A minibinder against a Ligilactobacillus phage protein

The starting design is an 84-residue minibinder that lays three strands, nearby loops and part of a helix against a phage protein from Ligilactobacillus. Every structure and outcome here is computed, and none has been measured.

Target sequence: MTLPNTKVAKILSEDSELMDMLNAIRAKKLTYNPVFTSTPKDDFNNAPWIRITNIPYDAAIYADDKRAIEFHRVQVDFWVEKKDKSKVSEIIDRIYDVLEEHEYERYYLSIHDDADDNNLVMVTGNFEGYRERN

Starting binder sequence: GPDVSPDRVVRVRAPRRNGKTVVLIIVQDPSGDVEILDVPAEEVRPLSVPEDPDEGIVIFEYRGRKFRASARDASRRFLDLLRQ

The two are predicted to dock like this:
């Protein structure tokens, strides 16, 4: 049983077009996956990167007093350096397209300067998926 | 056939798959059975679409079957699809 944030992280990290977009603007090559399911350590500072967080949300459709469909929500954050903000819209669109193909739908989008590092832009998208129960 | 009340939609979305738009409908019928339909977007016909994307009721049809969804349960892309 895979948690929603882990599932979404796998989907995004396996999309070569998205990974190529991130790598094309990264100053220092990474030797590991830039898609995290937890907060990176404080000394990590190699934008762009993605973080996937589970959103507390417990909604289901019931049939015969059993859960037939369960809905899940995740928060997808990514950071880019301000010098690369011209790339934000295409990264937003690629994430949206990949997750939509896997039956996750975006219902919220926010773009703002990062609260802790004025050199970064932070983008948040919230997505809802579902799973059938049998 | 006879005029039938629209089925109640839990979620309706318009995902793109392999460059084509499909309409995904999650619906529960009066008997309580849950159904997920994945249908070609060109076969979905709008019957009533609210002007406000956040409010109102959407009514649409697929192969003679009518569906009723709150706009809050329809994706923005689906609502845009019906308005074109």
């Amino acid at each position: 049983m895979t948690l929603p944030n882990t599932k979404v992280a796998k989907i995004l990290s396996e999309d070569s077009e998205l990974m190529d977009m991130l790598n094309a603007i990264r100053a220092k090559k990474l030797t590991y996956n830039p898609v995290f399911t937890s907060t990176p350590k404080d000394d990590f500072n190699n934008a762009p990167w993605i973080r996937i967080t589970n959103i507390p949300y417990d909604a289901a459709i019931y049939a015969d007093d059993k859960r037939a469909i369960e809905f899940h929500r995740v928060q997808v954050d990514f950071w880019v350096e301000k010098k690369d903000k011209s790339k934000v819209s295409e990264i937003i669109d690629r994430i949206y397209d990949v997750l939509e193909e896997h039956e996750y739908e975006r219902y919220y989008l926010s773009i703002h300067d990062d609260a802790d590092d004025n050199n970064l832009v932070m983008v948040t998208g919230n997505f809802e998926g579902y799973r059938e129960r049998n | 056939g006879p005029d039938v009340s629209p089925d109640r939609v839990v979620r309706v979305r318009a995902p793109r798959r392999n460059g084509k738009t499909v309409v995904l409908i999650i619906v529960q019928d009066p008997s309580g059975d849950v159904e997920i339909l994945d249908v070609p977007a060109e076969e979905v016909r709008p019957l009533s679409v609210p002007e406000d994307p956040d409010e109102g009721i959407v009514i649409f049809e697929y192969r003679g079957r009518k569906f009723r969804a709150s706009a809050r349960d329809a994706s923005r892309r689906f609502l845009d699809l019906l308005r074109q």

The binder's V10, L24, I26, V34 and I36 cover a largely hydrophobic patch formed by target I61, A68, I69, F71 and Y130. Beside it, binder R11 and R13 form salt bridges with target E128, R17 with E103, and R77 with E100. Each trial modifies the parent, meaning the best design so far, and is judged against it.

Is the R17S variant predicted to be a weaker or stronger partner for the target? Weaker, it appears. In the parent, loop residue R17 pairs with target E103. Serine is short and uncharged, so it probably cannot stand in for that salt bridge, and the variant has no reliable modelled placement.

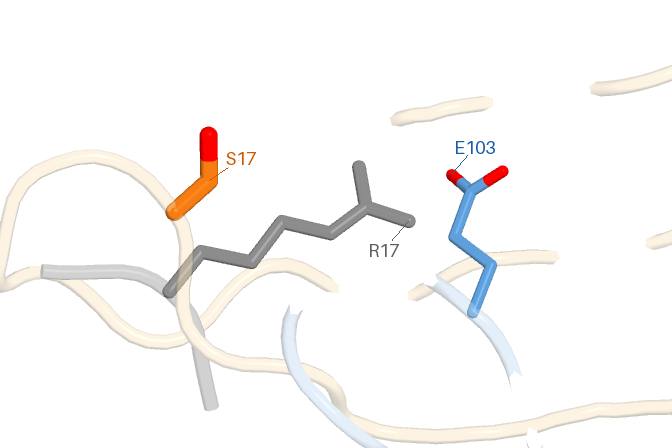
R17S near target E103, with the old side chain in gray, the new one in orange and target residues in blue. In every panel, a dashed line is a polar contact in that particular model; the discussion ignores those that don't recur across predictions.

Is predicted binding increased, decreased or unchanged by P15K with R77T? Greatly decreased. Loop residue P15 rests against target E100, while helical R77 pairs with that glutamate and touches target Y96. With both replaced, the binder's position becomes uncertain, and this trial cannot apportion the blame.

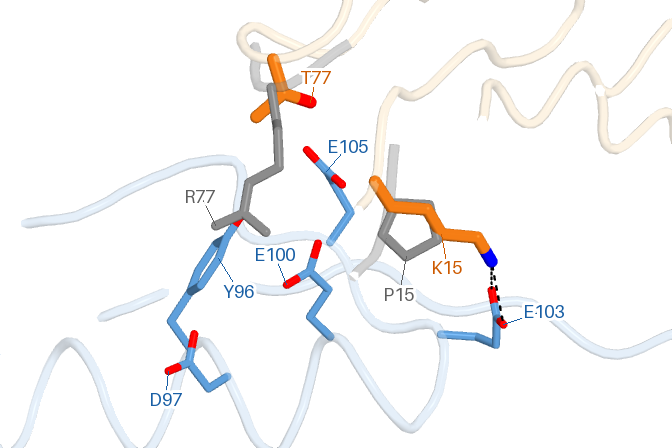
P15K and R77T near target Y96, E100 and E103.

Does R13P with R16S tend to improve or spoil modelled binding? It tends to spoil it badly. R13, in the first strand, hydrogen-bonds to the backbone of target E103 and E128, lies against E105 and forms a salt bridge with E128. Loop residue R16 bonds through its backbone to target E100. No dependable complex emerges. Two positive charges are gone and proline suits strands poorly, but the replacements are not tested separately.

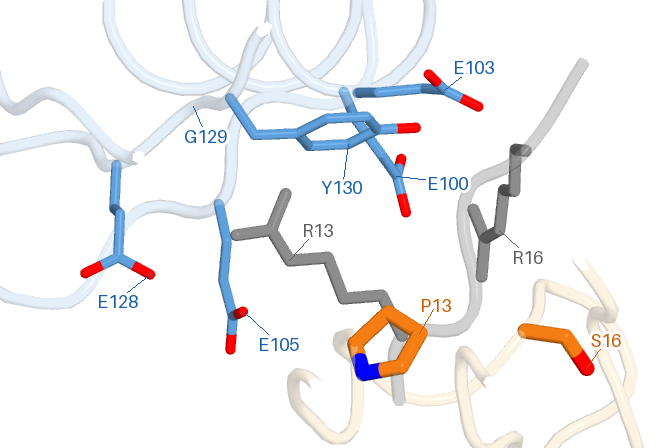
R13P and R16S near target E100, E103, E105 and E128.

Is the Q28R variant expected to be a weaker or stronger partner? Apparently neither. Glutamine and arginine in this second-strand position both hydrogen-bond to the backbone of target Y62, so either donor seems to serve. The parent stays.

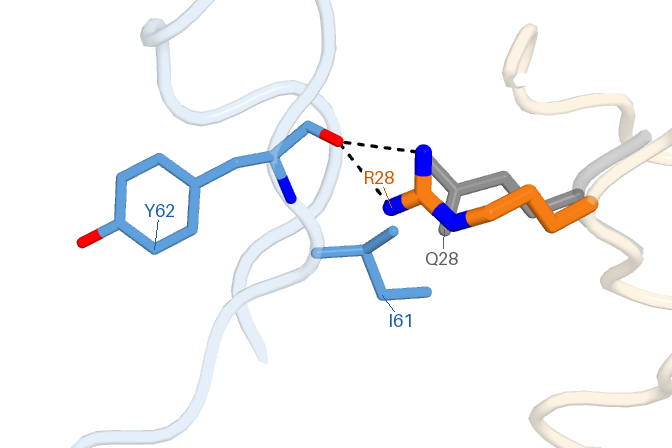
Q28R beside target I61 and Y62.

How would you classify the effect of P15M on predicted binding? A large decrease. The parent's proline sits against target E100, whereas the methionine variant cannot be placed with confidence. Proline restricts the backbone and may hold this loop in a shape that fits. That would also account for the earlier result involving P15K.

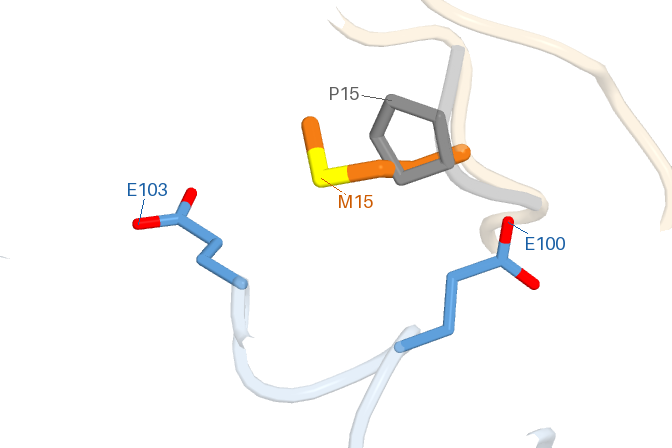
P15M near target E100 and E103.

Does R11I tend to help or harm binding in the model? It harms it severely. R11, in the first strand, lies along target F71 and pairs with E128, although it is also close to the target's positive R73. Isoleucine offers hydrophobic surface without the reach or charge, which may explain why no convincing arrangement is found.

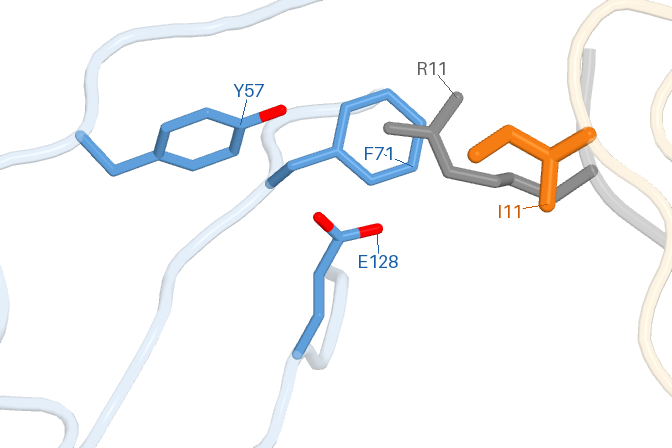
R11I near target Y57, F71 and E128.

Is the R11D variant a weaker or stronger partner in the prediction? Much weaker, it appears, and its placement is unresolved. Aspartate might in principle suit target R73, but it would repel E128 and is too short to cover F71 as arginine does. Those interactions seem to outweigh the nearby like charge.

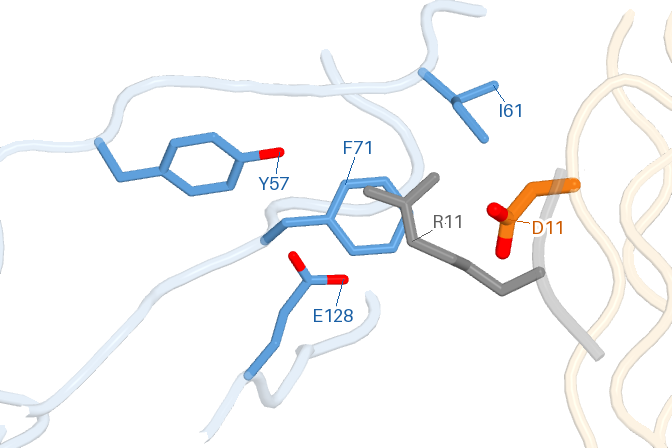
R11D near target Y57, I61, F71 and E128.

Is computed binding increased, decreased or unchanged by V34I? Decreased. Valine in the third strand nestles against target I61, A68 and I69. Isoleucine keeps the contacts with I61 and I69 but loses A68, suggesting that one extra carbon upsets a close fit.

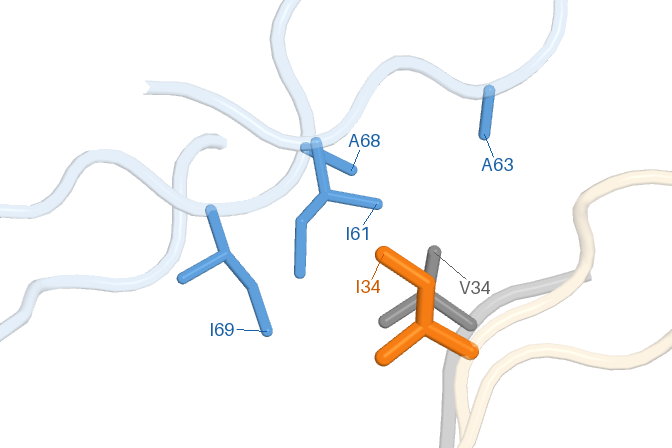
V34I among target I61, A63, A68 and I69.

Does V58A tend to improve or spoil predicted binding? It seems to do neither. The position lies in the binder's fifth strand, where neither valine nor alanine makes lasting contact with the target. The parent keeps its valine.

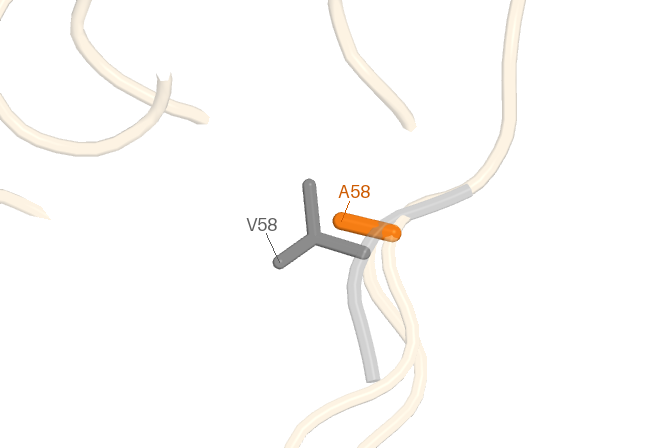
V58A, with no target residue close enough to be drawn.

Is the S75L variant modelled as a weaker or stronger partner? Far weaker, it appears. The small, polar S75 sits in a loop against target E105. Leucine may be too bulky and greasy beside that carboxylate, though the variant's position is too uncertain to show a clash.

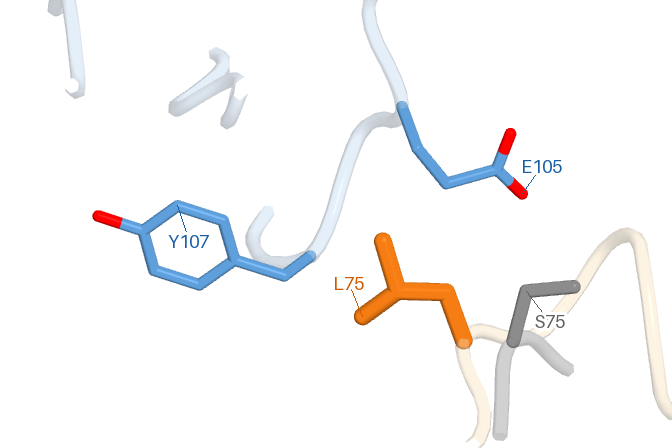
S75L near target E105 and Y107.

How would you classify the effect of D38K on expected binding? An increase. D38, in the third strand, puts a negative charge near target E103, and lysine turns that likely repulsion into a salt bridge. Elsewhere, binder Q28 gains contact with target I61 and binder R77 loses contact with Y96. The charge reversal is the simplest explanation, and this variant becomes the parent.

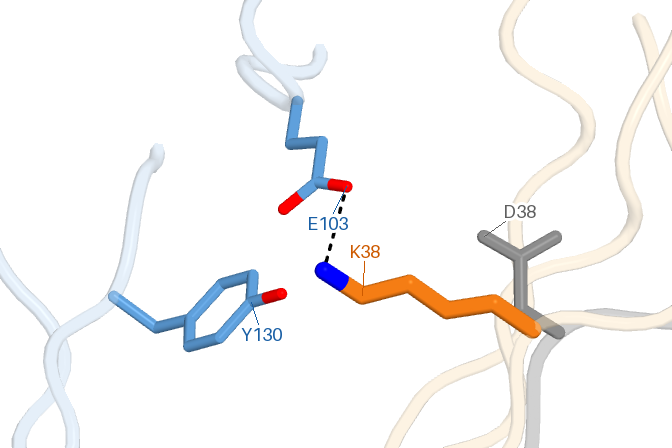
D38K near target E103 and Y130.

Does R11K with N18R tend to improve or spoil modelled binding? It spoils it badly, leaving no trustworthy complex. R11 engages target F71 and E128, while loop residue N18 only grazes E101. Lysine keeps the charge but lacks arginine's flat, multiply hydrogen-bonding tip. That may matter, although N18R could also be responsible.

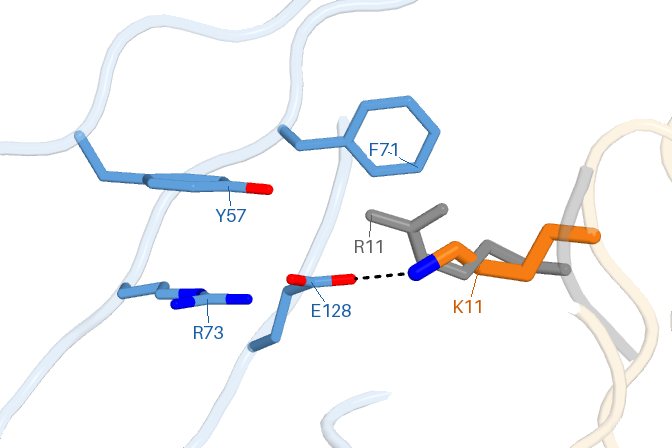
R11K near target Y57, F71, R73 and E128.

Is the A14I variant predicted to be a weaker or stronger partner? Much weaker, it appears. Loop residue A14 only brushes target E100, yet with isoleucine the binder has no clear placement. So light a contact does not explain the loss. A branched side chain might distort the loop between R13 and P15.

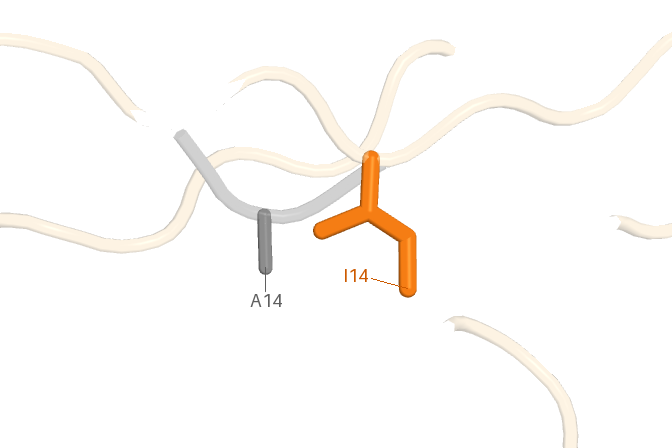
A14I, with no target residue close enough to be drawn.

Is predicted binding increased, decreased or unchanged by R8A with V10I? About unchanged. Both lie in the first strand. Position 8 has no consistent target contact before or after, and I10 meets target I61 and F71 just as valine does. Binder Q28 loses its contact with I61, and neither replacement is kept.

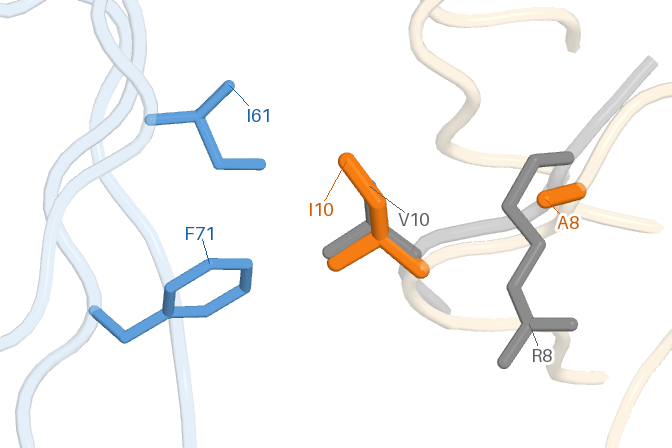
R8A and V10I, with target I61 and F71.

Does V10F tend to help or harm computed binding? It tends to help, and it is carried forward. Valine touches target I61 and F71, whereas phenylalanine touches only I61, and binder Q28 loses its own contact with I61. The ring may cover that hydrophobic side chain better, but the contacts alone do not explain the gain.

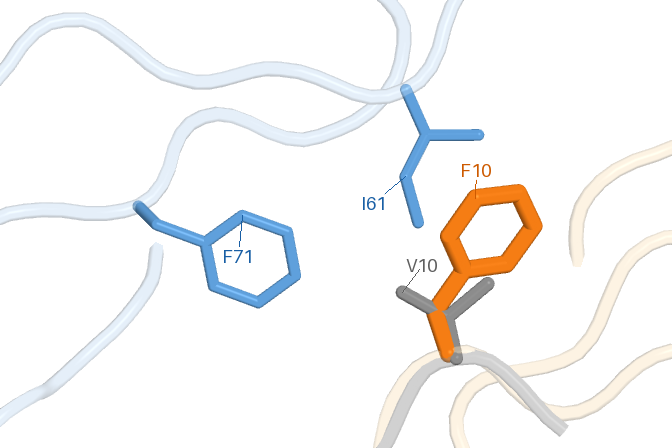
V10F beside target I61 and F71.

Is the variant with R17K and R77P expected to be a weaker or stronger partner? Stronger, it appears. K17 preserves the salt bridge to target E103 and also lies against that residue. P77 gives up arginine's salt bridge to target E100 and just skims Y96. Meanwhile, binder R13 gains a salt bridge with target E105, and K38 settles against E103. A closer fit to these glutamates may be the reason, though neither replacement can be credited alone. Both enter the parent.

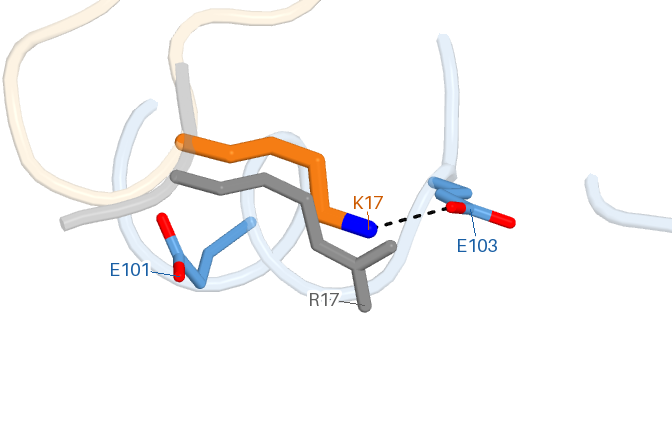
R17K near target E101 and E103.

How would you classify the effect of F10I with R13Y on predicted binding? A large decrease. I10 keeps target I61 and regains F71. Y13 still touches target E105 and hydrogen-bonds to E128, but arginine's salt bridges to both are gone, as is its bond to the E103 backbone. Binder L24 gains contact with target E103, while K38 no longer lies against it and N18 loses its backbone bond to E101. The lost charge is a plausible cause, but removing the phenylalanine may contribute.

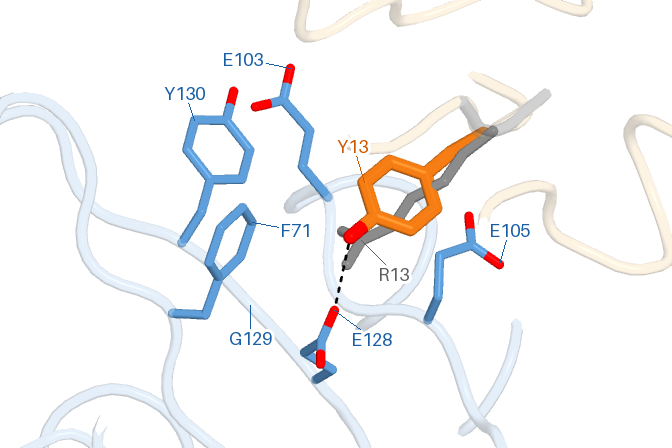
R13Y among target F71, E103, E105, E128 and Y130.

Does R11T with I26D tend to improve or spoil modelled binding? It spoils it severely. In this parent, R11 hydrogen-bonds to target Y57 as well as engaging F71 and E128, and I26, in the second strand, lies against F71 and Y130. The binder now adopts a different pose, in which neither new residue holds a target contact. Losing the arginine or placing a charge against aromatic rings could each be responsible.

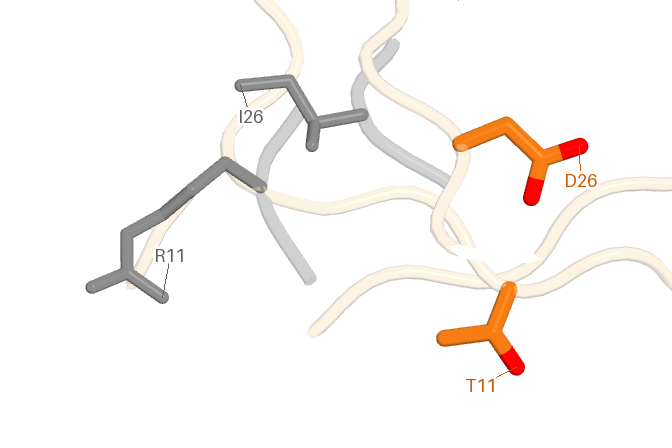
R11T and I26D, with the old binder laid onto the new pose and no target residue close enough to be drawn.

The best design overall carries V10F, R17K, D38K and R77P. It is predicted to bind far better than the starting design, and its interface is modelled with confidence.

Final binder sequence: GPDVSPDRVFRVRAPRKNGKTVVLIIVQDPSGDVEILKVPAEEVRPLSVPEDPDEGIVIFEYRGRKFRASARDASRPFLDLLRQ

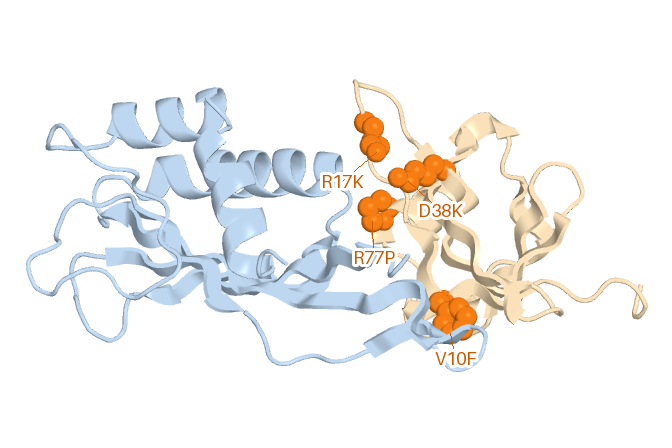
The whole final complex, with the target pale blue, the binder pale orange and side chains that differ from the start as orange spheres.

For this target, the predictions favor a binder that covers the hydrophobic patch and brings positive charge to the neighboring glutamates. On the patch, they favor phenylalanine at binder position 10 against target I61, and valine over isoleucine at 34 against I61, A68 and I69. Binder I26 and I36 complete the cover over target F71, I69 and Y130, though neither is tested alone. Position 28 can offer glutamine or arginine to the backbone of target Y62.

On the acidic side, they favor arginine at binder position 11 for target Y57, F71 and E128, arginine at 13 for E105 and E128, and lysines at 17 and 38 for E103. The salt bridge from binder position 77 to target E100 appears dispensable, at least alongside K17. They disfavor negative charge at binder positions 11 and 38, removing the positive charge at 11 or 17, replacing P15, and putting larger hydrophobic side chains in place of A14 or S75.